# Side-chain preferences at a nanobody interface with phosphoribosylglycinamide formyltransferase

The target was a gammaproteobacterial phosphoribosylglycinamide formyltransferase, an enzyme of de novo purine biosynthesis.

Target sequence: MRTVVLLSGTGTNFQAILDRRASGSLAIEPVGALSDRPDAQGLERARRAGIPAIAMPRGDFPDAHSWWDEIAARLRALSPDVLVLAGFMRILPPELCREYKGRVLNIHPSLLPRFPGLNTYRRVLAAGDRWHGTTVHFVTEDLDAGPRVAQARIRVGSGDDPDTLRARVQACEHVLYPRVLEWMSQGRLTMGARHAILDGSDLSEPVVFEEGQLL

The binder was a 122-residue nanobody, which started as: DVQLVESGGGLVQPGGSLRLSCAASGRISSDYFMGWFRQAPGKEREFIGAIDLRSGSTWYALSEKGRFTISRDNSKNTLYLQMNSLRPEDTAVYYCAASTALSTDDEYWEYWGQGTLVTVSS

A model of the two together, with the target as the first chain:
Amino acid sequence: MRTVVLLSGTGTNFQAILDRRASGSLAIEPVGALSDRPDAQGLERARRAGIPAIAMPRGDFPDAHSWWDEIAARLRALSPDVLVLAGFMRILPPELCREYKGRVLNIHPSLLPRFPGLNTYRRVLAAGDRWHGTTVHFVTEDLDAGPRVAQARIRVGSGDDPDTLRARVQACEHVLYPRVLEWMSQGRLTMGARHAILDGSDLSEPVVFEEGQLL
Amino acid sequence: DVQLVESGGGLVQPGGSLRLSCAASGRISSDYFMGWFRQAPGKEREFIGAIDLRSGSTWYALSEKGRFTISRDNSKNTLYLQMNSLRPEDTAVYYCAASTALSTDDEYWEYWGQGTLVTVSS
């Protein structure tokens, strides 16, 4: 399964995917890592692993349309089976979402549909929720609303702050995201019209793992 | 430079509707995205939605999908936010913004209005 990772930052989920592949537990072919930030640490992770690192700074282009046209061209040249968004801070244009329909994944640090958007760790603590986690979902034109695949769920402790909660959620993400990619590489996971389909079953609810089941 | 001026804020009852306006002036062009953010007291500024001035394509935050509609008047360089089925939790200062690249992260947005207060209370 030819895989391109899109990222804007440190790339810790990308590193977890590379580590699972190197150990032989994940049979994917990472053919590129692309970032809107030329200084993103995730691009350095790609270089160290011998994977093409592609910097696409917005400032190198006269407008967003030409920028996305070039991104689309670079992606086509790699012939990816799947796009993996892992800390990518830009919104994909509708044309790209349609071109890769059913082949774009994202990981979001909340139990979607709870807390879409940014700053989820502070928001969940301020709301007093007893549960938090992360969601792997398909990307469509609708922000954060694509069919959900899997979630990791953690119990928010009375002593948690945004940093401790982030570390616990990230540890779960580093197991969850490679596992979803494994399902996809095995042909077990597809996007249906309204829900993800895993092993021929319609996922009206995502597959939920508890923190202790993953770690 | 781009200047943005919001208007249309005020007091509205729960279940009510309100339309906000954002007048854009200066070096605004079809290369820009325009968007709406809001900030409730003690909260982070959050993305509501955006429009591509070139294509007219729109994006909405999941939490606001179906209640809020972004539109524009091409002849007046004016962006609108139609808010329906308002709830007390929609009480916030509403900001218009402009950028040459689309993101839900407010740090990626270059130009900002001063904001208009919306209060949803009985």
């Amino acid at each position: 399964m030819r895989t391109v990772v899109l990222l804007s930052g440190t790339g810790t989920n990308f590193q977890a995917i590379l580590d699972r592949r190197a150990s032989g537990s994940l049979a994917i072919e990472p053919v590129g890592a692309l970032s809107d930030r030329p200084d993103a640490q995730g691009l350095e992770r790609a270089r160290r692993a011998g994977i093409p690192a592609i910097a696409m700074p917005r400032g190198d282009f006269p407008d967003a349309h030409s920028w996305w046209d070039e991104i689309a061209a670079r992606l086509r040249a790699l012939s990816p089976d799947v796009l993996v968004l892992a800390g990518f801070m830009r919104i994909l244009p509708p044309e790209l979402c349609r071109e890769y329909k059913g082949r774009v994944l994202n990981i979001h640090p909340s139990l979607l549909p709870r807390f879409p958007g940014l700053n989820t760790y502070r928001r969940v603590l301020a709301a007093g929720d007893r549960w938090h986690g992360t969601t792997v979902h398909f990307v469509t034109e609708d922000l954060d609303a694509g069919p959900r695949v899997a979630q990791a769920r953690i119990r928010v402790g009375s002593g948690d702050d945004p940093d401790t909660l982030r570390a616990r959620v990230q540890a779960c993400e580093h197991v969850l995201y490679p596992r979803v990619l494994e399902w996809m590489s095995q042909g077990r996971l597809t996007m249906g019209a309204r829900h993800a389909i895993l092993d021929g079953s319609d996922l009206s609810e995502p597959v939920v793992f508890e923190e202790g089941q993953l770690l | 430079d781009v200047q943005l001026v919001e208007s249309g804020g005020g007091l509205v009852q729960p279940g009510g509707s309100l339309r906000l306006s954002c007048a854009a002036s200066g070096r605004i062009s079809s290369d820009y995205f325009m968007g709406w953010f809001r900030q409730a007291p003690g909260k982070e500024r959050e993305f509501i939605g955006a429009i591509d001035l070139r294509s007219g394509s729109t994006w909405y935050a999941l939490s606001e999908k179906g209640r809020f509609t972004i539109s524009r008047d091409n002849s007046k360089n004016t962006l609108y936010l139609q808010m329906n089925s308002l709830r007390p939790e929609d009480t916030a200062v509403y900001y218009c913004a402009a950028s040459t690249a689309l993101s839900t992260d407010d740090e990626y947005w270059e130009y900002w209005g001063q904001g208009t207060l919306v209060t949803v209370s009985s």

The target site consisted mostly of loops, including M89 to L92, P113 to N119 and E141 to A145, while helices contributed residues such as R58, A64, H65 and P94. Both chains are numbered sequentially, without an antibody numbering scheme. All structures and binding effects described here were predicted by computation, and none was measured. Each mutant was built on the best design so far, the incumbent, and compared with it.

## CDR2 against the target's I91, P94 and L143

The W59I mutant underperformed the starting design in silico by a wide margin. The binder's W59 had rested against the target's I91, P94 and L143, whereas the mutant could not be placed reliably on the target. Isoleucine is also hydrophobic, but it was probably too small to span a patch formed by separate stretches of chain.

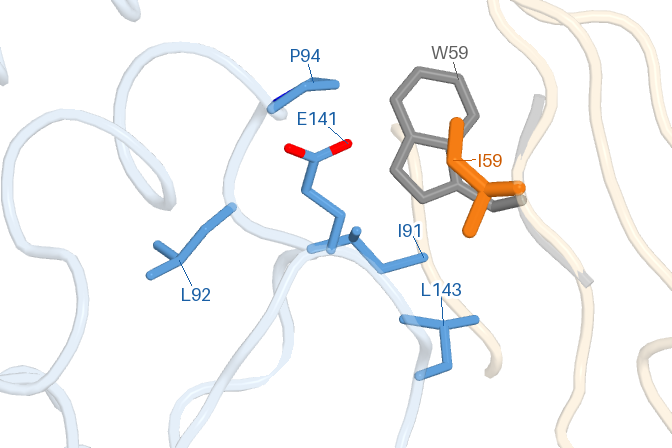
W59I laid onto the earlier design's pose, with the old side chain in gray, the new one in orange and target residues I91, P94 and L143 in blue. These views use one predicted model apiece and draw its polar contacts as dashes; a bond that most other predictions lack is treated as absent in the text.

## CDR3 against the target's M89, R90 and R58, and CDR1 against D63

Y108N also fell far short of the incumbent. The binder's tyrosine had lain against the target's M89 and R90, and with asparagine no dependable complex was predicted. An aromatic ring offers a broad face to methionine and arginine, which a short amide presumably could not replace.

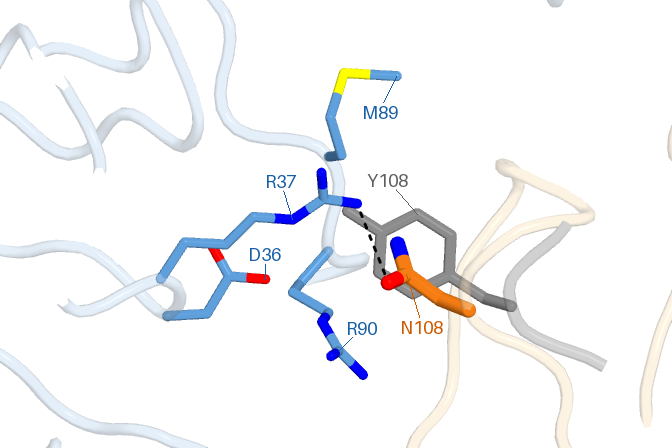
Y108N beside target residues D36, R37, M89 and R90.

A hydrophobic swap at the same position, Y108I, underperformed heavily as well. The packing against the target's M89 and R90 again gave way to an uncertain binding mode, suggesting that nonpolar character was no substitute for the ring's shape and reach.

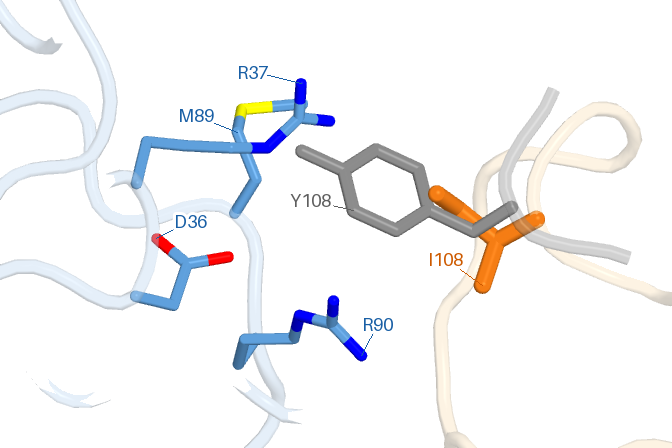
Y108I beside target residues D36, R37, M89 and R90.

With A101M, the design ranked far below the incumbent. The binder's small alanine had sat against the target's R58, and the methionine variant found no convincing placement. There may have been too little room for a long side chain.

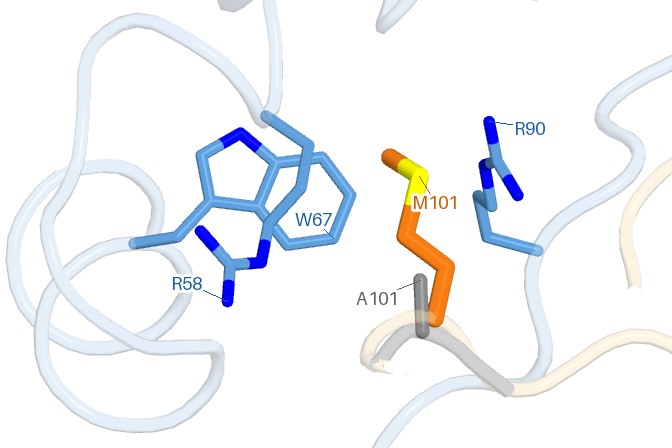
A101M with target residues R58, W67 and R90.

The double mutant D31T+Y108D greatly underperformed in silico. The first swap removed a CDR1 negative charge close to the target's D63, in principle a relief, while the second replaced the ring lying on the target's M89 and R90. No reliable complex emerged. The other swaps at 108 made the lost tyrosine a plausible cause, but the effect of D31T could not be separated.

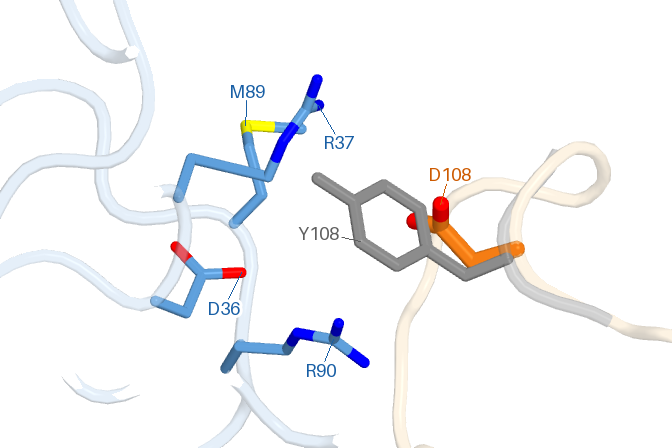
Y108D laid onto the earlier design's pose, near target residues D36, R37, M89 and R90.

## CDR2 beside the target's P94

W59M underperformed the incumbent, which was still the starting design. Methionine kept the contact with the target's P94 but lost I91 and L143, and the salt bridge from the binder's R54 to the target's D63 disappeared. Like isoleucine, it apparently covered too little of the surface that the indole had reached.

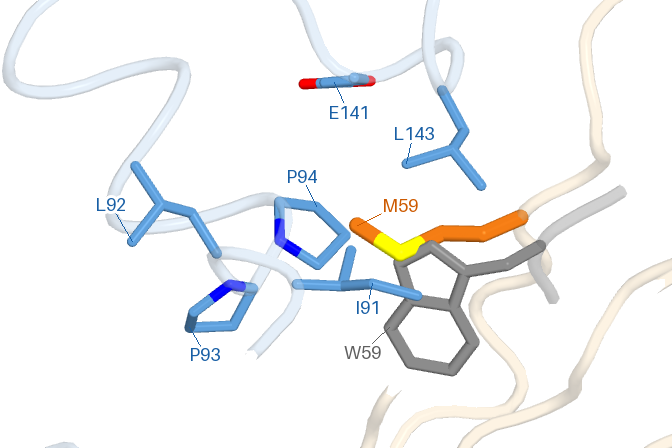
W59M among target residues I91, P94 and L143.

## CDR3 beside the target's R58 and L118

A101G outperformed the starting design in silico and became the incumbent. Where alanine had pressed against the target's R58, glycine only grazed R58 and R90, and the binder's R54 lost its salt bridge to the target's D63. These contacts did not explain the gain, although removing the methyl group may have let the loop settle more comfortably.

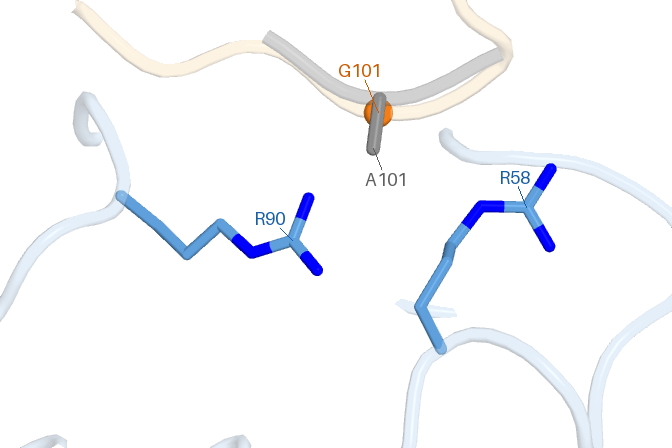
A101G with target residues R58 and R90.

Adding D106P improved on that design, and the swap was carried forward. The binder's aspartate had made no persistent target contact, and proline merely brushed the target's L118. Because proline restricts the backbone, it may have helped to hold CDR3 in a suitable shape.

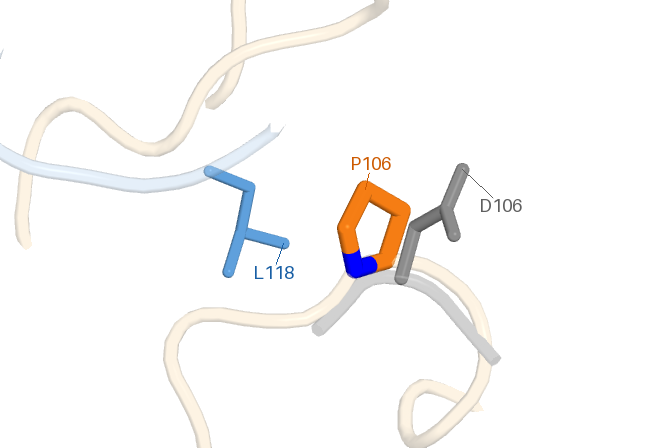
D106P near target residue L118.

G101Q+D105M underperformed by a large margin. Glutamine lay against the target's R58 and hydrogen-bonded to R90, both of which glycine had hardly reached, while methionine retained aspartate's contacts with the target's M89 and L118. The binder's R54 also regained its salt bridge. However, the binder's L102 lost a backbone hydrogen bond that the incumbent made to the target's I91, and its Y108 came away from the target's M89. The new contacts thus seemed to come at the expense of the loop's seating. Crowding at 101 would agree with A101M, but neither swap was tested alone.

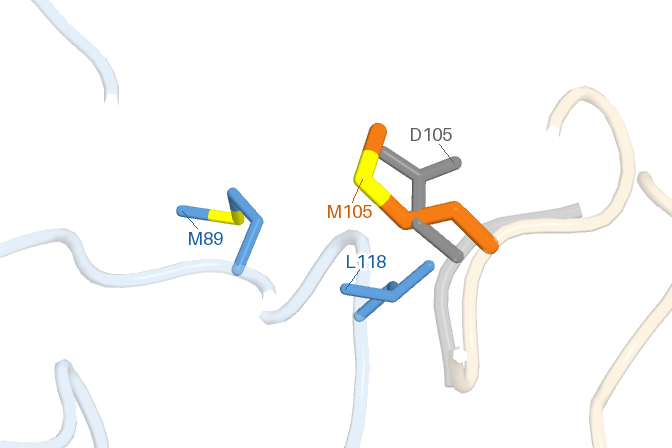
D105M with target residues M89 and L118.

## CDR2 and CDR3 along the target's M89 to P94 segment

S57T+L102G outperformed the incumbent in silico, and both swaps joined A101G and D106P. In CDR2, threonine settled against the target's P94, which serine had only skimmed. In CDR3, glycine gave up leucine's packing against the target's I91 but preserved the hydrogen bond between the two backbones. Elsewhere, the binder's R54 recovered its salt bridge to the target's D63, and its Y108 gained a hydrogen bond to the target's D36. The added methyl group, a better-seated loop or both could have been responsible.

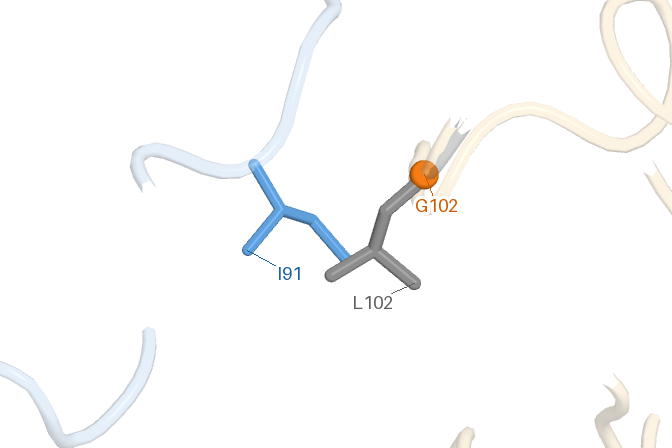
L102G beside target residue I91.

On this background, Y108R did far worse. Tyrosine had both bonded to the target's D36 and covered M89 and R90, and its replacement left the binder without a credible docked position. Arginine could in principle pair with D36, but it lacked the ring and would have brought positive charge near the target's R90.

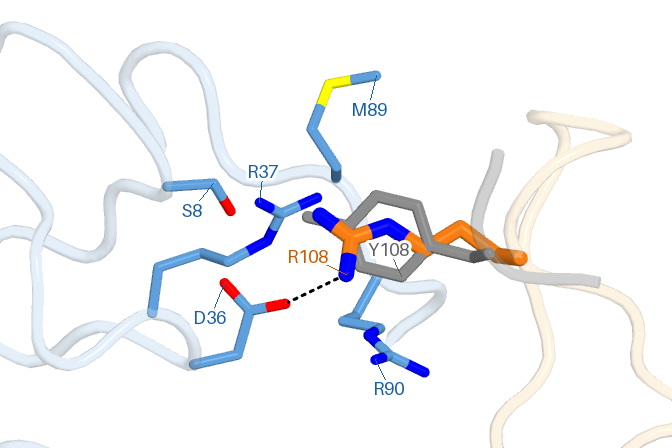
Y108R among target residues S8, D36, R37, M89 and R90.

The conservative swap S103T underperformed markedly in silico. Threonine kept serine's hydrogen bond to the backbone of the target's M89, so the contacts offered no explanation for so large a drop. Its branched side chain may have been hard to accommodate near the target backbone.

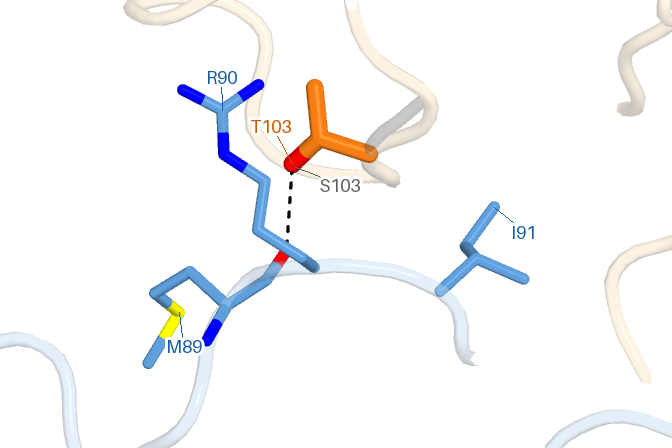
S103T with target residues M89, R90 and I91.

## CDR3 at the target's L118, I91 and M89

The reversion P106D dropped the design far below the incumbent. Both residues made only glancing contact with the target's L118. The result agreed with the earlier gain from proline, and again suggested an effect on loop conformation more than on direct packing.

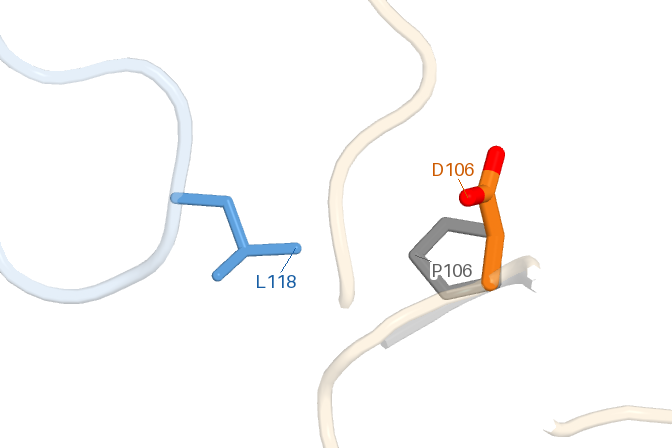
P106D near target residue L118.

G102T underperformed in silico. Threonine restored packing against the target's I91, but glycine's backbone hydrogen bond to that residue was lost, as was the salt bridge between the binder's R54 and the target's D63. Leucine had been able to make the backbone bond, so the difficulty may have lain in threonine's branching close to the main chain.

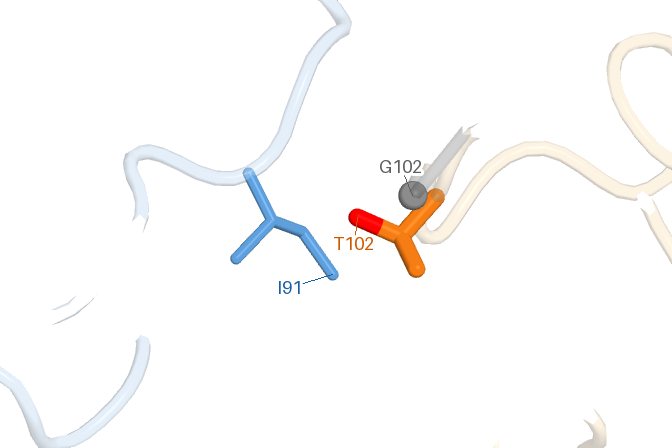
G102T beside target residue I91.

S103D trailed the incumbent by a long way. Serine had hydrogen-bonded to the backbone of the target's M89, whereas the aspartate variant yielded no trustworthy model of the complex. A charged carboxylate cannot donate a hydrogen bond as a hydroxyl does and is costly to bury. Together with S103T, this suggested a need for a small, unbranched, neutral side chain.

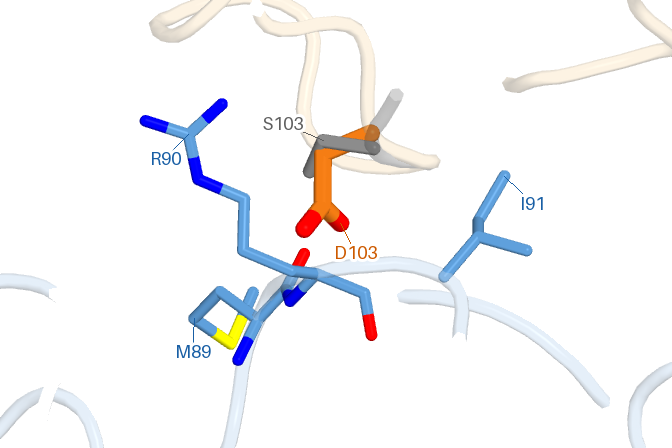
S103D laid onto the earlier design's pose, with target residues M89, R90 and I91.

## The interface as a whole

The best design was S57T+A101G+L102G+D106P. It far outperformed the starting nanobody in silico, and its interface was predicted with moderate confidence.

Final sequence: DVQLVESGGGLVQPGGSLRLSCAASGRISSDYFMGWFRQAPGKEREFIGAIDLRSGTTWYALSEKGRFTISRDNSKNTLYLQMNSLRPEDTAVYYCAASTGGSTDPEYWEYWGQGTLVTVSS

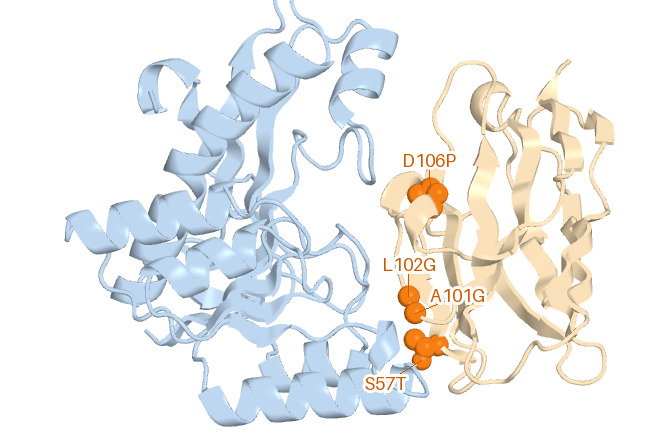
The final complex, with the target in pale blue, the binder in pale orange and the side chains that differ from the start as orange spheres.

The predictions favored two aromatic anchors on the binder: W59 across the target's I91, P94 and L143, and Y108 against its M89 and R90, with a hydrogen bond to D36. They also favored a CDR3 that hydrogen-bonded to the target backbone through G102 and S103, supported by glycine at 101 and proline at 106. The binder's T57 added packing against the target's P94, although its benefit was seen only together with G102.

Around this core, the binder's R54 and K65 formed salt bridges with the target's D63 and D142, respectively, and the binder's F33, F47 and L62 supplied further packing, though none of these was varied. The predictions disfavored smaller aliphatic residues at binder position 59, nonaromatic replacements at 108, long side chains at 101, threonine at 102 or 103, and aspartate at 103 or 106. Overall, they favored broad aromatic contacts and a closely fitted loop over extra side-chain bulk in CDR3.